# Fitting a nanobody to a bacterial zinc-binding protein

The target is a bacterial zinc-binding protein, or possibly one domain of it. Its site consists mainly of helices and adjoining loops, and the binder is a 120-residue nanobody.

Target sequence: MSEKKSCCCSAAPKLLFACSGGADVGALADQVARKLTADGVAKMFCLAGIGGRVSGILKTTEAASKIVAIDGCPLNCARKSLEEAGFTDFGHVQLADLGFKKGESPVTEERVMTAAMAVAPHFANLS

Starting nanobody: EVQLAESGGGLVEPGGSLRLSCAASGRTSSIDSYGWGRQAPGKQRELVATINDGGYTIYVDSVKGRFTISRDNAKNTVYLQMNSLKPEDTAVYYCNAIILRPDGTLSSSWGQGTQVTVSS

The predicted pose of the binder on its target:
């Protein structure tokens, strides 16, 4: 109880939401989120829980210190899901903006690493 | 185009230290951020650390408290200070730069790598 009240010592989670769509770039977004989670940069969270308005997922997301959405699909499903659930303060990475094109970007270890290096800085704190 | 050249790798005993350097050349004014990745034999390449143009850093859990990334913008150079080295740190270390293209999109450039071997 008292540990959560100590706001100056908060370790509020850094959350990632990936579109995880069916195309190669959606799979890439998924794998980048999992890579960053495995490496301890952030925690991949459940986008389906945002879309389904699952209360525990929404509450954890409301408490997050940083939120980043990763979209491989040009439809921006991760961003739109968060917006529809009322979240407006989050970073957004569209893989096309990093040079990954649908149909030309099969998931490879090198592509996952390159995209992860580009996404990770969105979790840095300036202050 | 940006070219990256790593140096400073070598053989070191457990508990030792190494400092890696990565010199960028070419269109270095287009570099948005630097990073380091590493790849051990039989493993996937993993993120190690990143540093953005504002000096903010991100480290993966396995190196937090032991490694420090820094940059010298005047020299277009990024560094990785590696302390308290462990055998599991043995890998080829790759420098990365994220480049902002004129059309606003990002791309990346990787160096050729420098070997770090931690062995007794």
């Amino acid at each position: 109880m008292s540990e959560k009240k100590s706001c100056c010592c908060s370790a509020a989670p850094k959350l990632l939401f990936a579109c995880s769509g069916g195309a190669d770039v959606g799979a890439l977004a998924d794998q980048v989120a999992r890579k960053l989670t495995a490496d301890g940069v952030a925690k991949m969270f459940c986008l389906a829980g945002i879309g389904g308005r699952v209360s525990g997922i929404l509450k954890t997301t409301e408490a997050a210190s940083k939120i980043v959405a990763i979209d491989g699909c040009p439809l921006n499903c991760a961003r739109k899901s968060l917006e529809e659930a009322g979240f407006t303060d989050f970073g957004h990475v569209q893989l096309a903006d990093l040079g990954f094109k649908k149909g030309e970007s099969p998931v490879t270890e090198e592509r996952v690493m390159t995209a992860a290096m580009a996404v990770a800085p969105h979790f840095a704190n300036l202050s | 185009e940006v070219q990256l050249a790593e140096s400073g790798g070598g053989l070191v005993e457990p508990g030792g230290s190494l400092r890696l350097s990565c010199a960028a050349s070419g269109r270095t004014s287009s570099i948005d951020s630097y990073g380091w990745g590493r790849q051990a034999p039989g493993k996937q390449r993993e993120l190690v650390a990143t540093i953005n143009d504002g000096g903010y850093t991100i480290y993966v859990d396995s190196v937090k408290g032991r490694f420090t990334i820094s940059r010298d913008n005047a020299k277009n150079t990024v560094y990785l200070q590696m302390n308290s080295l462990k055998p599991e740190d043995t890998a080829v270390y790759y420098c990365n730069a994220i480049i902002l293209r004129p059309d606003g999109t990002l791309s990346s450039s990787w160096g050729q790598g420098t070997q770090v071997t931690v062995s007794s």

All structures and outcomes here come from computer prediction, not from laboratory measurement. Residues are numbered sequentially along each chain, without an antibody numbering scheme. Each round alters the best design so far, called the reference.

## 1. Y56H and L106I

In the binder's CDR2, Tyr56 rests against target Ala124 and Leu126. In CDR3, Leu106 contacts target Leu98 and shares a backbone hydrogen bond with Asp97. What do Y56H and L106I do together?

Predicted affinity increases, and both substitutions enter the reference. His56 retains only Leu126, while Ile106 moves its backbone bond to target Leu98 and lies against Leu98 and Phe100. Binder Asp61 and Ser108 gain hydrogen bonds to target Gly40 and Thr114, respectively, though some packing elsewhere is lost. A better-seated CDR3 may explain the gain, but neither substitution can be credited alone.

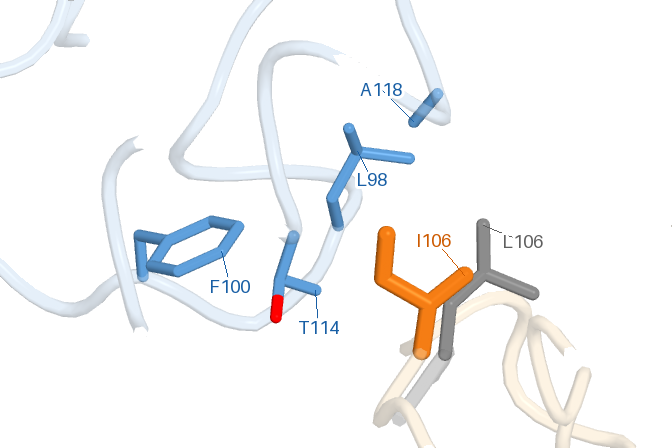
L106I near target Leu98, Phe100, Thr114 and Ala118, with the old binder overlaid on the new pose (old side chain gray, new orange, target residues blue). Only one of the repeated predictions is pictured each time, with dashes for its possible hydrogen bonds; the discussion ignores those that don't recur across predictions.

## 2. S107W

Binder Ser107, in CDR3, only grazes target Thr114. How does the much larger side chain of S107W fare?

Computed binding goes down, so serine stays. Trp107 finds no lasting partner, and binder His56 loses target Leu126. The ring appears to add bulk without adding useful contact.

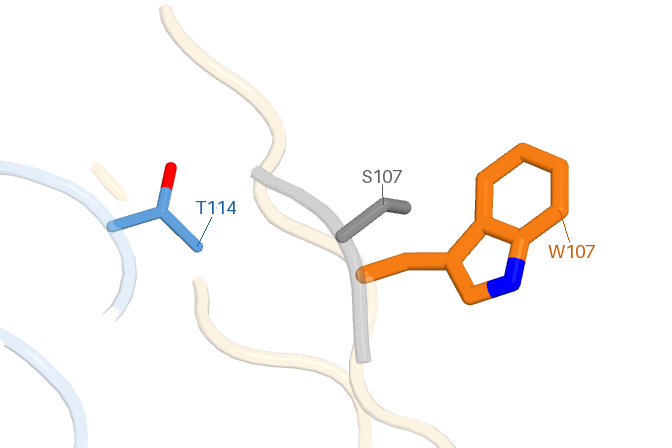
S107W beside target Thr114.

## 3. I58G

Binder Ile58, in CDR2, sits against target Ala120, Phe123 and Ala124. What follows when I58G removes its side chain?

Predicted affinity decreases sharply, and the reference is unchanged. Gly58 makes no persistent contact, which suggests that covering this hydrophobic patch matters.

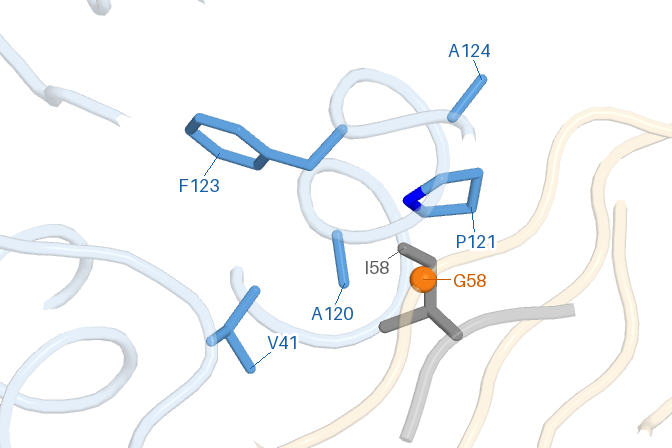
I58G among target Val41, Ala120, Pro121, Phe123 and Ala124.

## 4. I58D

What if I58D puts a negative charge where binder Ile58 meets target Ala120, Phe123 and Ala124?

Computed binding goes far down, and isoleucine remains. Asp58 forms a salt bridge with target Lys14 but gives up the nonpolar contacts. The ion pair probably cannot repay that loss and the cost of stripping water from a carboxylate.

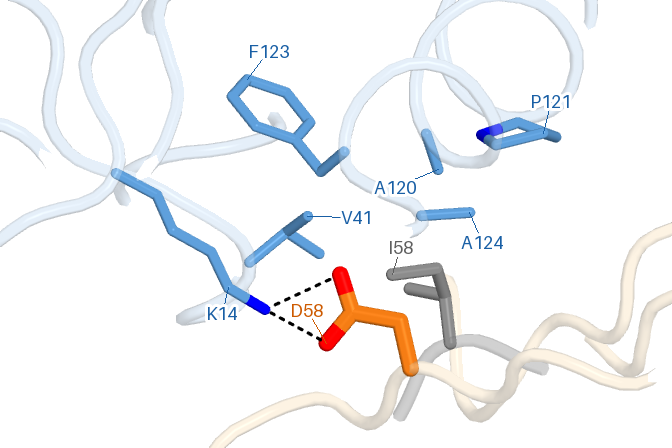
I58D with target Lys14, Ala120, Phe123 and Ala124.

## 5. I58L and I106W

Binder Ile58 covers the same patch, while Ile106 contacts target Leu98 and Phe100 and bonds to the Leu98 backbone. How do I58L and I106W, both hydrophobic, compare?

The pair decreases predicted affinity and is dropped. Leu58 meets target Val41, Ala120 and Phe123. Trp106 still touches Leu98 but loses Phe100 and the backbone bond, and binder Asp61 loses its bond to target Gly40. Tryptophan may be too bulky here, although its effect cannot be separated from leucine's.

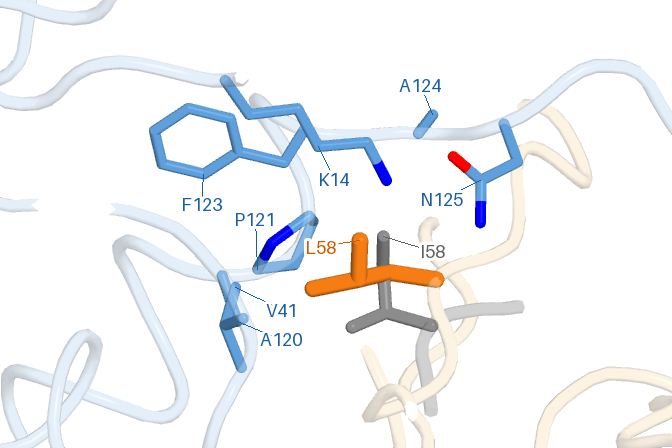
I58L near target Val41, Ala120, Phe123 and Ala124.

## 6. H56Y and I58N

Binder His56 touches target Leu126, next to Ile58 on Ala120, Phe123 and Ala124. What comes of restoring tyrosine with H56Y and adding an amide with I58N?

Computed binding goes down, and neither is kept. Tyr56 spreads over target Ala124, Asn125 and Leu126, while Asn58 exchanges packing for a hydrogen bond to the Ala120 backbone. Lost hydrophobic cover would fit rounds 3 and 4, though this pair does not isolate it.

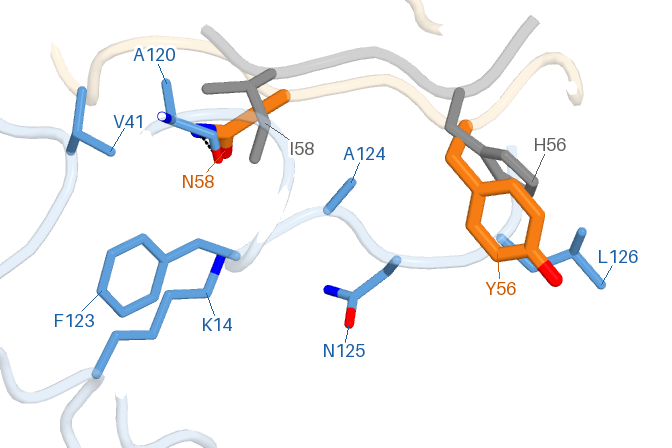
H56Y and I58N with target Ala120, Phe123, Ala124, Asn125 and Leu126.

## 7. G104P

Binder Gly104, in CDR3, brushes target Asp97 and Leu98. What is the effect of stiffening the loop with G104P?

Predicted affinity decreases, so glycine stays. Pro104 keeps only a faint contact with Asp97, and binder Asp61 loses its backbone bond to target Gly40. The loop may need a shape that glycine allows and proline restricts.

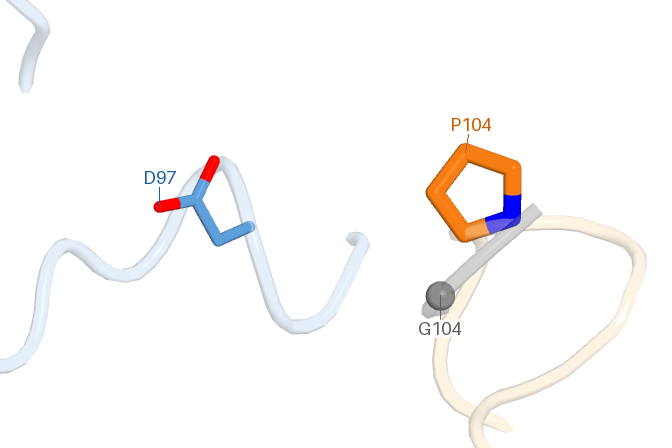
G104P beside target Asp97.

## 8. S108Q

Binder Ser108, in CDR3, lies against target Thr114 and hydrogen-bonds to it. How does the longer polar side chain of S108Q do?

Computed binding goes down, and the reference stands. Gln108 touches Thr114 without the hydrogen bond. Packing shifts elsewhere too: binder Ile98 gains target Ala118, for example, while Ile58 loses Ala120. Serine's short reach likely suits this spacing better.

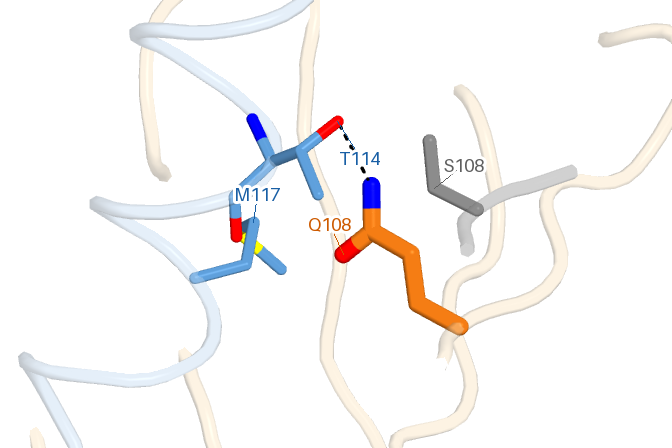
S108Q with target Thr114 and Met117.

## 9. T57V and T105Y

Binder Thr57, in CDR2, skims target Ala124, and Thr105, in CDR3, rests on target Leu98 and Gly99. What happens with T57V and T105Y?

Predicted affinity decreases, and both threonines remain. Val57 is still at the edge of Ala124, while Tyr105 keeps Gly99 but trades Leu98 for Asp97. Losing Leu98 might matter, but either substitution could be responsible.

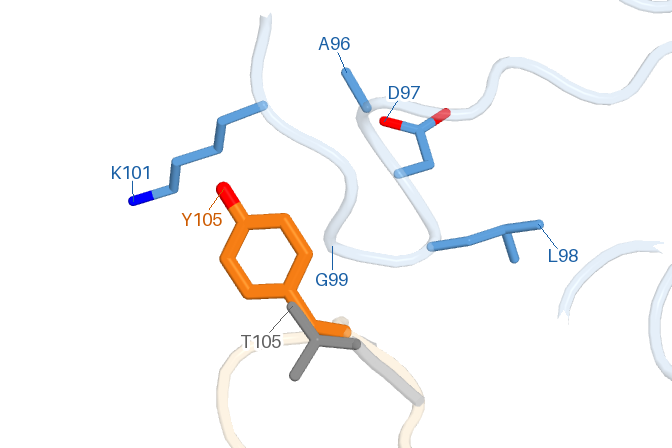
T105Y near target Asp97, Leu98 and Gly99.

## 10. S108E

How does the interface respond when S108E replaces binder Ser108, the hydrogen-bond partner of target Thr114, with an acid?

Computed binding goes down steeply, so serine is retained. The variant cannot be placed reliably on the target, leaving its contacts unknown. Like glutamine, glutamate may be too long, and repulsion from nearby target Glu110 could add to the penalty.

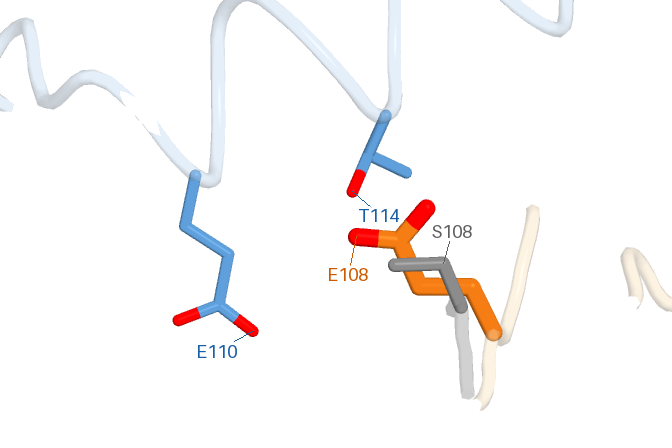
S108E overlaid on the reference pose, near target Glu110 and Thr114.

## 11. I58M

Binder Ile58 contacts target Ala120, Phe123 and Ala124. What does the flexible, unbranched side chain of I58M bring?

Computed binding goes up, and this design becomes the reference. Met58 lies against target Val41, Ala120 and Phe123. In the binder's framework, Arg45 and Leu47 pick up target Met113, and Leu47 also reaches Lys35. Meanwhile, binder Thr50 loses target Met117 and Ile106 loses Phe100. Methionine plausibly keeps the patch covered while letting the framework settle closer.

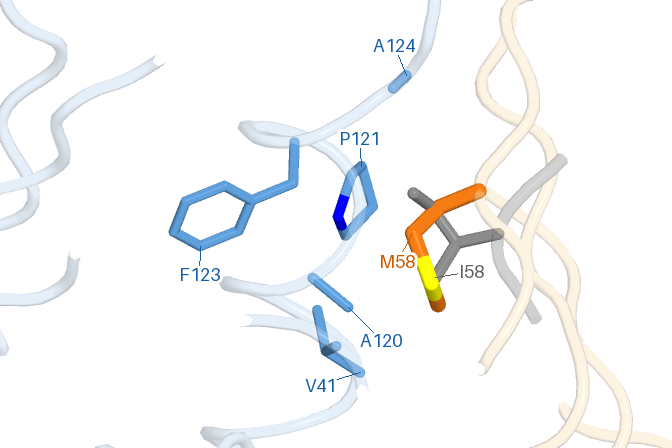
I58M among target Val41, Ala120, Pro121, Phe123 and Ala124.

## 12. T50L

Binder Thr50, in CDR2, now has only glancing contact with target Met117, Ala120 and Pro121. How does T50L fare among these nonpolar neighbors?

There is a large decrease in predicted affinity, and threonine stays. No trustworthy pose emerges, so contacts cannot explain the result. One possibility is that leucine lacks room here.

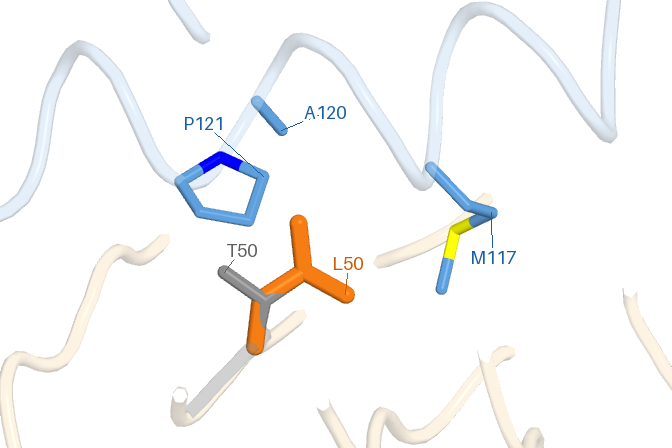
T50L overlaid on the reference pose, near target Met117, Ala120 and Pro121.

## 13. I106S and S107T

Binder Ile106 contacts target Leu98 and Thr114 and bonds to the Leu98 backbone, while Ser107 just reaches Thr114. What do I106S and S107T change?

Computed binding goes down, and both are discarded. Ser106 still touches Leu98, but its backbone bond returns to Asp97, and Thr107 has no stable partner. Binder Asp61 also loses target Gly40. A smaller, polar residue at 106 may anchor the loop less well, although S107T could contribute.

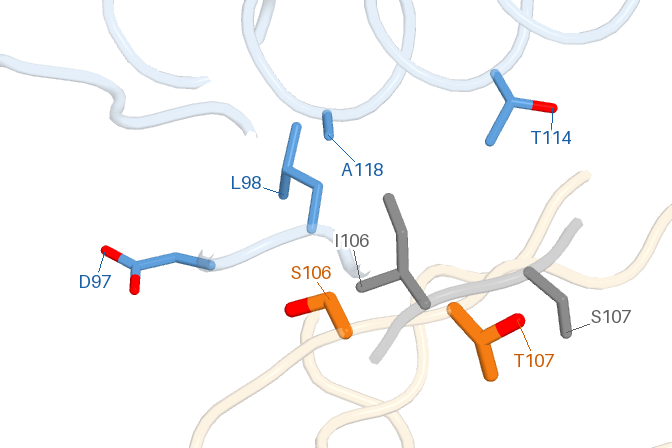
I106S and S107T with target Asp97, Leu98, Thr114 and Ala118.

## 14. L100E

Binder Leu100, in CDR3, has no consistent contact with the target. What results from making it acidic with L100E?

Predicted affinity increases, and the substitution joins the reference. Glu100 has no consistent contact either, so the contacts do not explain the gain. An indirect effect on loop shape or overall charge is possible.

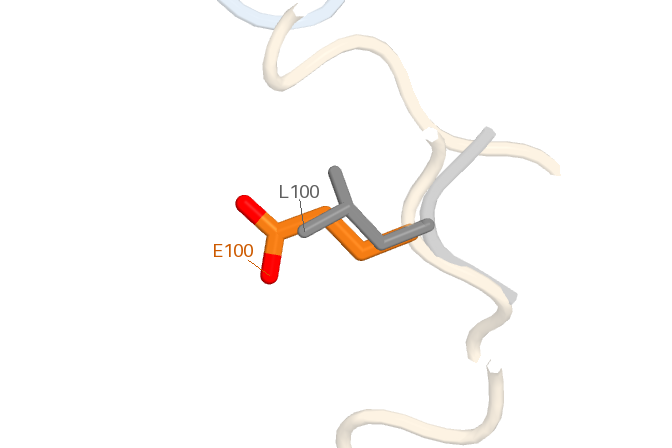
L100E, with no target residue close enough to draw.

## 15. G104P

Binder Gly104 still lightly touches target Asp97 and Leu98. How does G104P behave with Met58 and Glu100 now in the binder?

Computed binding goes down markedly, and the reference holds. Pro104 meets target Lys101, but binder Thr105 loses target Leu98, Met58 loses Ala120, and Asp61 again loses its bond to Gly40. As in round 7, restricting this loop seems to disturb distant parts of the interface.

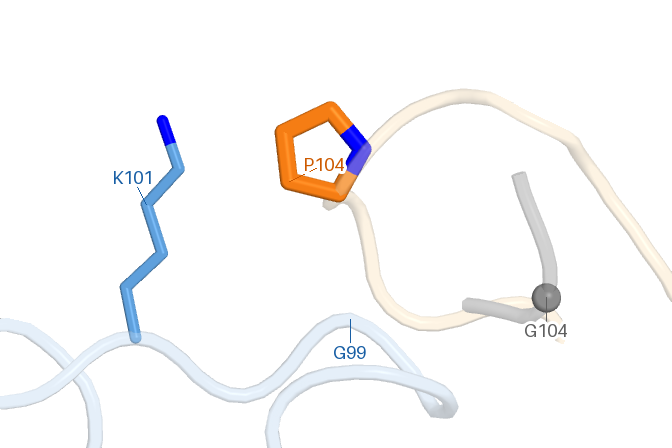
G104P near target Gly99 and Lys101, with the old binder overlaid on the new pose.

## What the predictions favor

The best design comes from round 14 and carries Y56H, I58M, L100E and L106I. Its predicted affinity is far above that of the starting nanobody, and its interface is modelled with confidence.

Final nanobody: EVQLAESGGGLVEPGGSLRLSCAASGRTSSIDSYGWGRQAPGKQRELVATINDGGHTMYVDSVKGRFTISRDNAKNTVYLQMNSLKPEDTAVYYCNAIIERPDGTISSSWGQGTQVTVSS

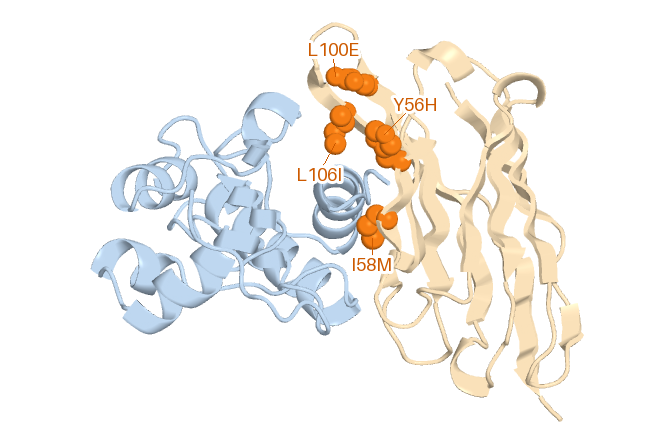
The final complex, with the target pale blue, the binder pale orange and side chains that differ from the start as orange spheres.

The predictions favor hydrophobic cover over the target's helices. Binder Leu47, Ile98 and Trp110 gather around target Met117, and position 58 covers Val41, Ala120 and Phe123, with methionine the best residue tried. Backbone hydrogen bonds surround this core, including those from binder Asp61 to target Gly40 and from Ile106 to Leu98.

In CDR3, the favored pattern is flexible glycine at 104, a medium-sized aliphatic residue at 106, a small one at 107 and serine at 108 for its bond to target Thr114. Glutamate at 100 is favored for unclear reasons, while histidine at 56 is never tested alone.

The predictions argue against glycine or short polar and acidic side chains at 58, proline at 104, tryptophan at 107, long side chains at 108 and leucine at 50. At this site, they do not reward a new salt bridge or hydrogen bond that comes at the expense of hydrophobic packing.